Engineer: A proline in a loop crowded with other prolines marks this site on glucose-6-phosphate isomerase from Candidatus Blackburnbacteria.

The target sequence is: MSRRVIARVKSHVILEKVQPKTTRTLKDLAPVLQNPEAVGPSPVYEVFIEPENNEWVNRTVIQPGYLGEEYTKTFGHYHTHPVAELYKVESGEGVLLLQKGTPDIVEEVLLVRAKAGDKILINPEYGHSWSNTGNEELVLLDNWKDGHTPSDYQPIESHAGMSYYIVDQSSKPIPIPNPIYKNLPPPHWINAVELQQ

The starting design, an 85-residue minibinder, is: MDPEELRELIARLKRRIEALEENMEEIKRQSRADEADEDSDDGRGNSPRRRKRRRARRRRYDQAKRFRERERRRLARLRAEMRRR

Co-folded model of the target and the binder:
């Protein structure tokens, strides 16, 4: 089935069919994986458009699991449009990786542990990617209205991912440097409250 | 895969392999510089901080090497596919 069905089980209500705006299969993500030949869930994540009357524009649903040593994750991108993006974690838990600067000269890498209820404002100077570090779907809401172009993803694709891969080591998310990047600064963990609106 | 997509992927893998080789050479240069500093008589030769840096550099080099070998295998398969076309 090429469509995701959202069900309301309690009332035996007929499932509303919602077509994803974006579907990222394992094949689609291969260019940005630590191991491009990894097996794992597919699709890895899907993006849906929220109903027009909500304050949120998009809903991203990231499956739990692994892509080799890495947690499941989004593709990663920068914004060519210099507007901040607000995320809310609706359910699940994950790690947000933020990288400032170009892939040729990364100036700063921040890691944010986030869980349901957290809101995170992303400065447009940062490229970002979400990893699902939990055992359930990671569901994210965002207010981004402008969409994305291939040029938003191209720097990440050309560098085999973000500056660090977030891998599971002994049930802990550990950042591992991406060997395509040169002279990376060490990552710094920060609290989600530091990026609140 | 259409031929233009195949050519683009081949070019991408070649650039990645070159970047990895450059990074591996840089790690080697950093290792030689650190060895020269360790040979200086400053009394701090084998500190825990120096051991941690050496282990981290070794891990980075080994990771880059494994990544490069994986990309080389992928590139070889794609070149064989292109010749069949």
């Amino acid at each position: 089935m090429s469509r995701r069905v959202i069900a309301r089980v309690k009332s035996h209500v007929i499932l509303e069919k919602v077509q994803p705006k974006t579907t990222r299969t394992l094949k689609d993500l291969a260019p940005v994986l630590q191991n491009p030949e990894a097996v794992g869930p597919s699709p890895v994540y899907e993006v849906f458009i929220e109903p027009e009357n909500n304050e949120w524009v998009n809903r991203t649903v990231i499956q739990p699991g692994y892509l080799g040593e890495e947690y499941t994750k989004t593709f990663g991108h920068y914004h060519t449009h210099p507007v901040a993006e607000l995320y809310k974690v609706e359910s699940g838990e994950g790690v947000l990786l933020l990288q400032k600067g170009t892939p040729d000269i990364v100036e700063e890498v921040l890691l944010v542990r986030a869980k349901a209820g957290d809101k995170i404002l992303i400065n447009p100077e940062y490229g970002h990617s979400w990893s699902n570090t939990g055992n359930e779907e990671l569901v994210l809401l965002d207010n981004w209205k402008d969409g994305h172009t291939p040029s938003d993803y191209q720097p990440i694709e050309s560098h085999a991912g973000m500056s660090y891969y977030i891998v599971d080591q002994s049930s802990k998310p550990i950042p591992i440097p991406n060997p395509i990047y040169k002279n990376l600064p060490p990552p710094h963990w920060i609290n989600a409250v530091e990026l609140q609106q | 895969m259409d031929p233009e997509e195949l050519r683009e992927l081949i070019a991408r893998l070649k650039r990645r392999i070159e970047a990895l080789e450059e990074n591996m050479e840089e790690i080697k240069r950093q290792s030689r510089a650190d060895e020269a500093d360790e040979d200086s008589d400053d009394g701090r030769g084998n500190s825990p901080r120096r051991r941690k840096r050496r282990r981290a550099r070794r891990r980075r080099y080994d990771q880059a090497k494994r990544f490069r070998e994986r990309e080389r295998r992928r590139l070889a398969r794609l070149r064989a596919e292109m010749r069949r076309r």

How do they meet?

Analyst: All structures and binding effects here are predicted by computation, and none is measured. That proline is target P179, which touches binder L20 and N23 on helix 1 and Q63 and F67 on helix 2. Binder arginines reach a second target loop, from P31 to E37.

Engineer: Call the best design so far the template. The first step changes E to N at position 26 in helix 1 and R to I at position 70 in helix 2. What happens?

Analyst: Predicted binding is greatly reduced. Binder E26 has no lasting contact, while R70 hydrogen-bonds to the backbone of target Q34 and rests on P36. The variant cannot be placed reliably, so neither replacement can be singled out, and both are dropped.

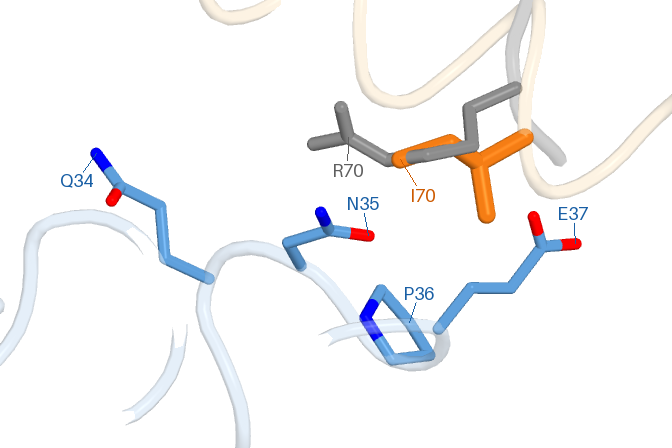
R to I at position 70 near target Q34 to E37, with the old side chain gray, the new one orange and target residues blue. These views use one predicted model apiece and draw its polar contacts as dashes; the text goes by what most predictions agree on, which may be fewer bonds.

Engineer: And R to E at position 70, alone?

Analyst: Predicted binding is much stronger, and this becomes the template. E70 makes no steady contact, but the binder shifts: its E5, L9 and R12 settle against target K27, P36 and A30, respectively. Binder R12 and R16 let go of target E157, and R16 also leaves I180. The charge reversal may favor this new position, and the old R70 contacts appear dispensable.

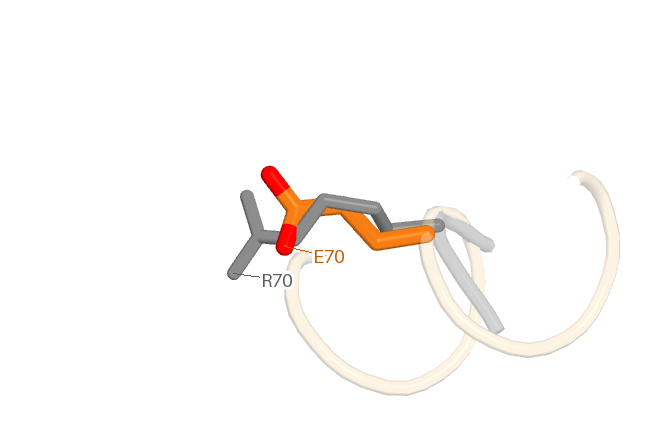
R to E at position 70, with the old binder laid onto the new pose.

Engineer: What about E to A at position 5 and E to F at position 8, early in helix 1?

Analyst: The pair is predicted to be strongly deleterious and is discarded. Binder E5 forms a salt bridge with target K27, which E8 only grazes. Removing both negative charges beside that lysine may be costly, but there is no trustworthy pose to inspect.

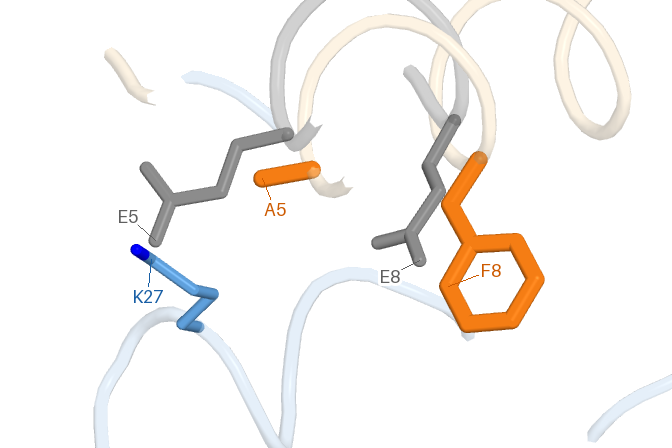
E to A at position 5 and E to F at position 8, beside target K27.

Engineer: Next is E to D at position 5, with R to F at position 60 in helix 2.

Analyst: Predicted binding is essentially unchanged, so the template stays. Binder D5 keeps the salt bridge to target K27, suggesting a shorter acid can serve. Position 60 trades a hydrogen bond to target N183 for packing against P177 and P179, while binder R16 loses its bonds to the backbone of target A30 and P31. Gains and losses may cancel.

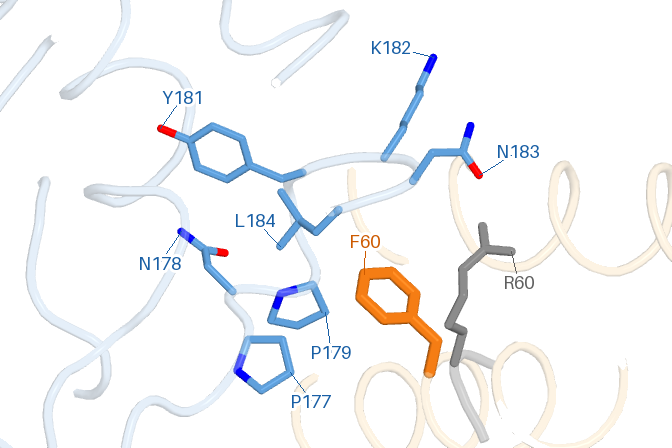
R to F at position 60, with target P177, P179 and N183.

Engineer: How about L to F at position 13 and R to Y at position 16, both in helix 1?

Analyst: Predicted binding is far weaker, and neither is kept. Binder L13 and R16 both lie against target P36, and R16 hydrogen-bonds to the backbone of A30, P31 and L33. The variant has no dependable pose. Tyrosine probably cannot match arginine's spread of hydrogen-bond donors, though crowding by either ring could also matter.

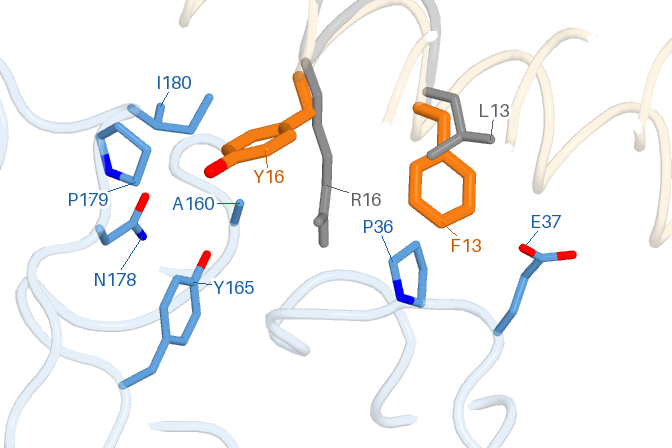
L to F at position 13 and R to Y at position 16, laid onto the earlier pose near target P36, A160 and I180.

Engineer: What does F to M at position 67 in helix 2 do?

Analyst: It is predicted to be neutral, and F67 stays. The ring contacts target Q34 and P179, whereas methionine touches only P179, and binder R60 loses its bond to target N183. In this template, a flexible hydrophobic chain seems an adequate substitute.

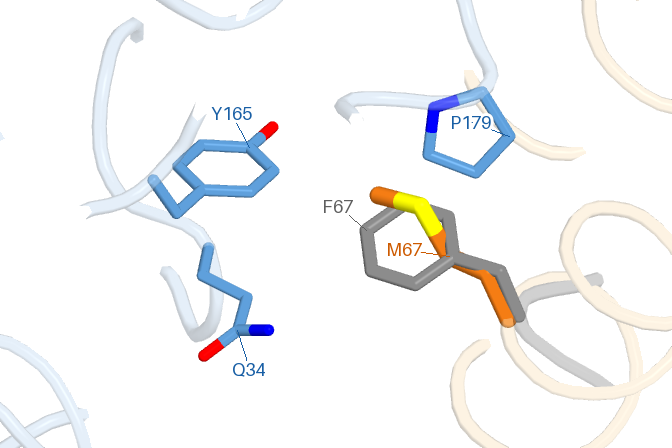
F to M at position 67, with target Q34, Y165 and P179.

Engineer: And Q to S at position 30 with S to A at position 40, further along helix 1?

Analyst: Predicted binding is about the same, and the template stands. Binder Q30 just brushes target N183, while S30 has no steady contact, nor does either residue at position 40. There is probably little to lose here.

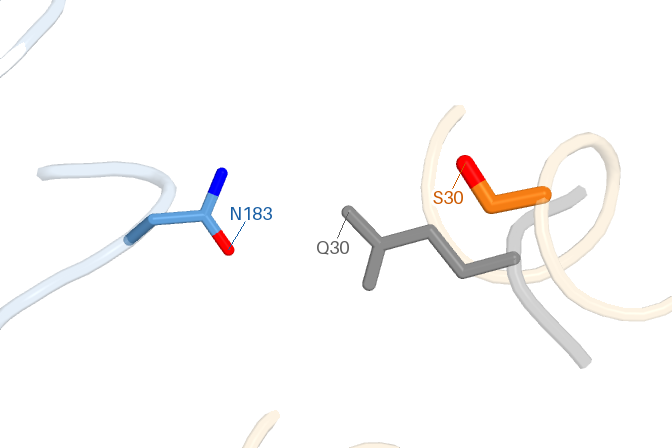
Q to S at position 30, near target N183.

Engineer: What follows from Q to Y at position 63 in helix 2?

Analyst: Predicted binding is reduced, so glutamine stays. It only skims target P177, whereas tyrosine lies against I176 and P179 and hydrogen-bonds to the P177 backbone. These richer contacts do not explain the result.

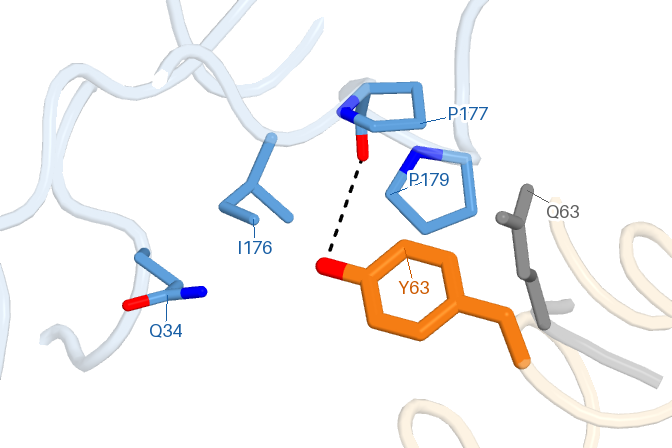
Q to Y at position 63, among target Q34, I176, P177 and P179.

Engineer: Now R to D at position 12 in helix 1, with F to Y at position 67.

Analyst: Predicted binding is sharply reduced, and both are dropped. Binder R12 rests on target A30 and P31, and F67 on Q34 and P179, but the variant finds no convincing placement. A short acid may lose the arginine's reach, or the added hydroxyl may sit poorly in a nonpolar contact. This step cannot separate the two.

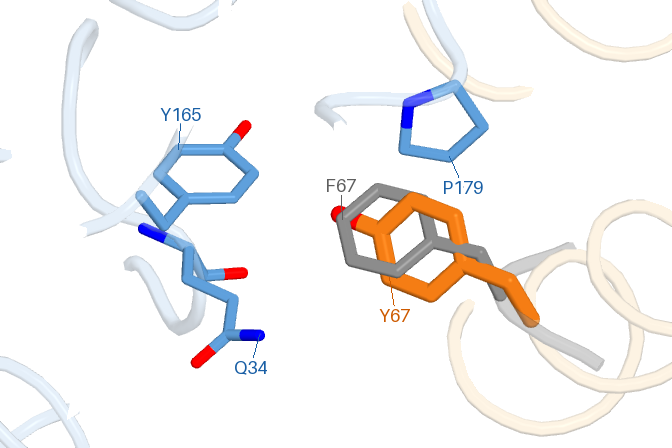
F to Y at position 67, laid onto the earlier pose beside target Q34, Y165 and P179.

Engineer: What of L to F at position 20 and N to K at position 23, in helix 1?

Analyst: Together they are predicted to be highly deleterious, so the template holds. Binder L20 sits on target P179 and I180, while N23 hydrogen-bonds to their backbone and touches K182. No reliable pose emerges. The ring may be too bulky, and lysine both removes the amide and brings positive charge near target K182.

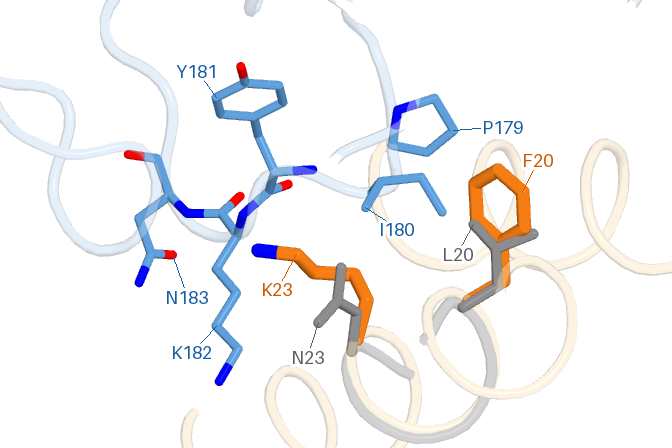
L to F at position 20 and N to K at position 23, laid onto the earlier pose along target P179 to N183.

Engineer: And N to A at position 23 by itself?

Analyst: Predicted binding is weaker, and N23 is retained. Alanine's methyl cannot form the backbone hydrogen bonds and scarcely reaches target P179, I180 and K182. Binder E26 now leans on K182, apparently without making up for the amide.

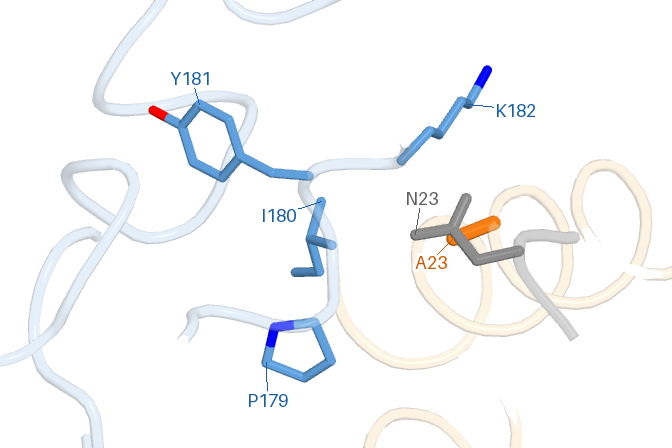
N to A at position 23, facing target P179 to K182.

Engineer: How does R to P at position 77, late in helix 2, fare?

Analyst: It is predicted to be deleterious and is not kept. The salt bridge to target E37 disappears, with no steady contact in its place. Proline can also disrupt a helix, so the lost charge may be only part of the cause.

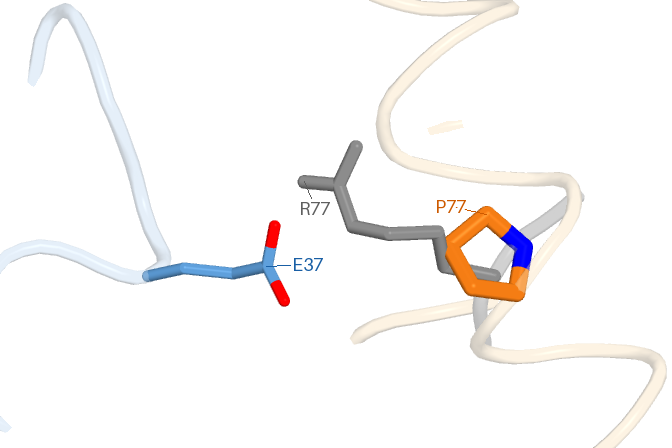
R to P at position 77, near target E37.

Engineer: What about L to V at position 20?

Analyst: Predicted binding is improved, and V20 joins E70 in the template. Valine keeps target P179 but leaves I180, which binder R16 now touches while losing its bonds to A30 and P31. Binder N23 moves a backbone hydrogen bond from target I180 to Y181, and binder Q63 gains one to P177. The smaller side chain may let this loop settle better against the helices.

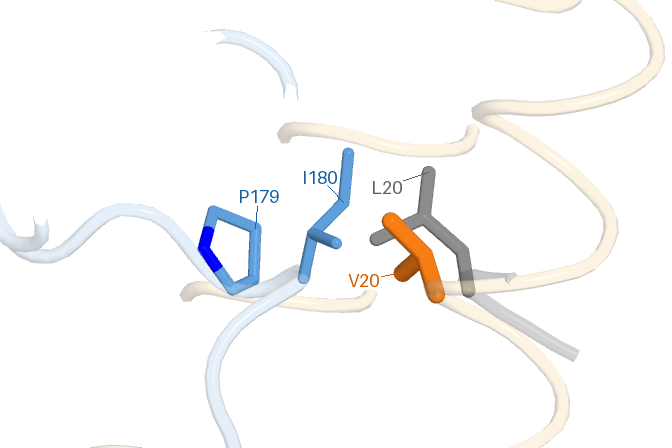
L to V at position 20, with target P179 and I180.

Engineer: And F to T at position 67?

Analyst: Predicted binding is much weaker, so F67 remains. Its ring now lies against target Y165 and P179, and the threonine variant has no credible pose. A short, polar side chain probably cannot span that surface.

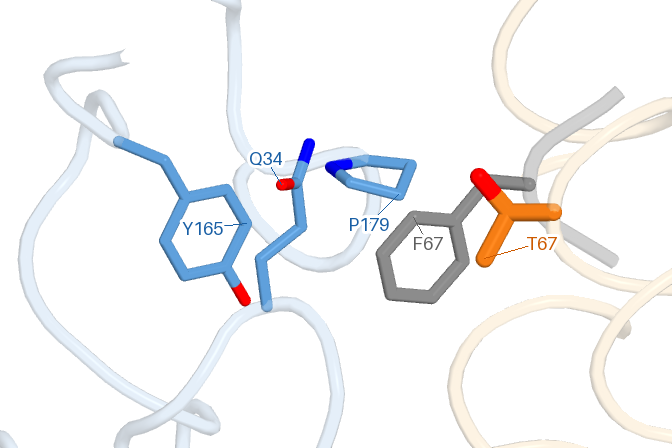
F to T at position 67, with target Q34, Y165 and P179.

Engineer: What does Q to N at position 63 give?

Analyst: Predicted binding is roughly unchanged, and Q63 stays. Asparagine keeps the hydrogen bond to the backbone of target P177 but not the packing there, and binder N23 loses its bond to target Y181. Either amide seems to serve.

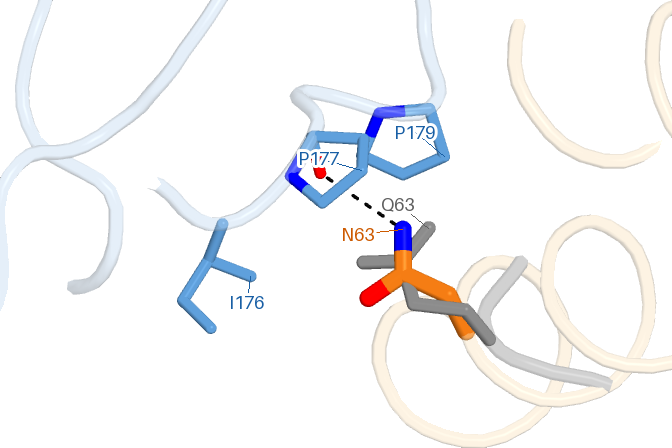
Q to N at position 63, beside target I176, P177 and P179.

Engineer: And F to M at position 67, on the current template?

Analyst: This time predicted binding is greatly reduced, and the replacement is dropped. Methionine keeps target P179 but misses Y165, and binder Q63 loses its bond to the P177 backbone. The same replacement is predicted to be neutral alongside L20, so the fit with V20 seems to depend more on the ring reaching Y165.

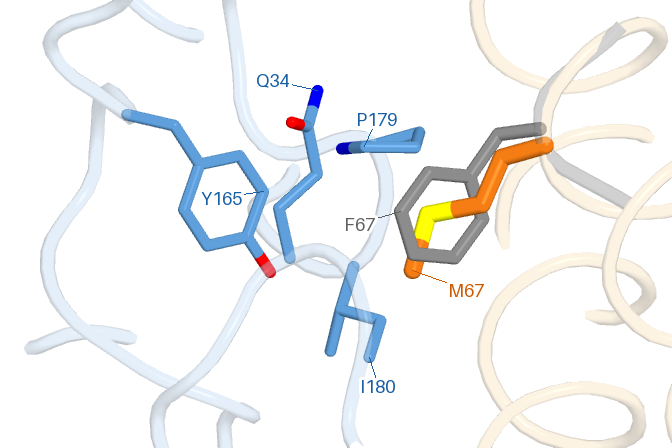
F to M at position 67, with target Q34, Y165, P179 and I180.

Engineer: What about A to W at position 56 and R to L at position 60, in helix 2?

Analyst: The pair is predicted to be beneficial and enters the template. Where alanine has no steady contact, W56 lies against target Y164, P185 and P186 and hydrogen-bonds to the L184 backbone. L60 exchanges a glancing touch on target N183 for packing against P177. Binder R16 regains its bonds to target A30 and P31, and binder Q63 reaches I176. Hydrophobic side chains plausibly suit these rings, though neither replacement can take the credit alone.

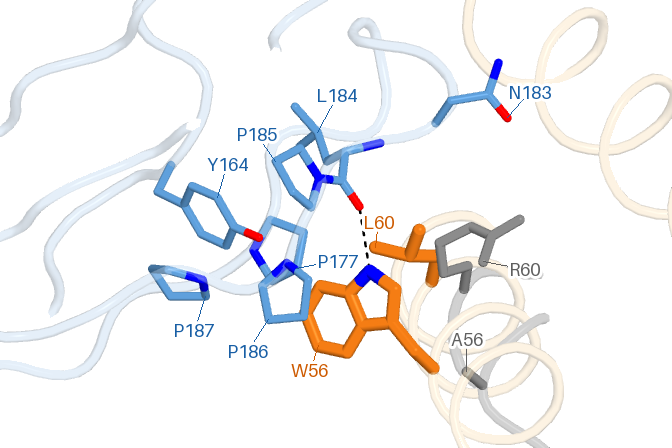
A to W at position 56 and R to L at position 60, with target Y164, P177 and N183 to P187.

Engineer: Which design is best overall?

Analyst: That one, carrying V20, W56, L60 and E70. Its predicted binding is far stronger than the starting design's, and its interface is modelled with confidence.

Its sequence is: MDPEELRELIARLKRRIEAVEENMEEIKRQSRADEADEDSDDGRGNSPRRRKRRRWRRRLYDQAKRFREEERRRLARLRAEMRRR

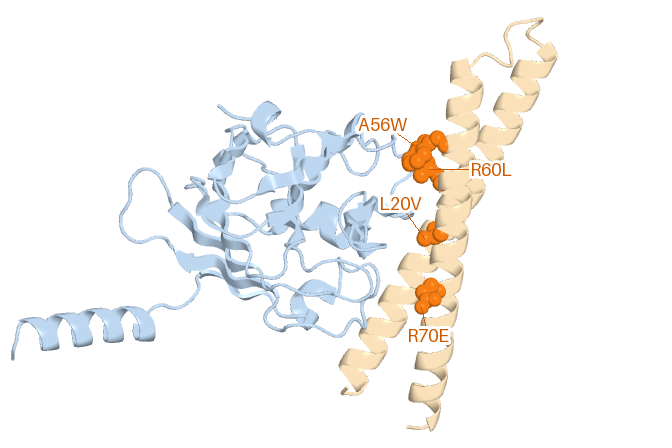
The final complex, with the target pale blue, the binder pale orange and side chains that differ from the start as orange spheres.

Engineer: So what does this target want from a binder?

Analyst: The predictions favor well-sized hydrophobic side chains along the target's proline-rich stretch: binder V20 and F67 on P179, with F67 also reaching Y165, and W56 with L60 over P185, P186 and P177. They favor hydrogen-bond donors facing the target backbone, namely binder R16 and amides at positions 23 and 63. At the edges they favor an acid at binder position 5 for target K27, arginine at 77 for target E37, and glutamate at 70, whose effect seems indirect.

They disfavor alanine at binder position 23, tyrosine at 63, proline at 77, and giving up the ring at 67 once V20 is present. Aromatics at 13, 16 and 20, and removing the acids at 5 and 8, also look unfavorable, though that evidence comes only from paired replacements.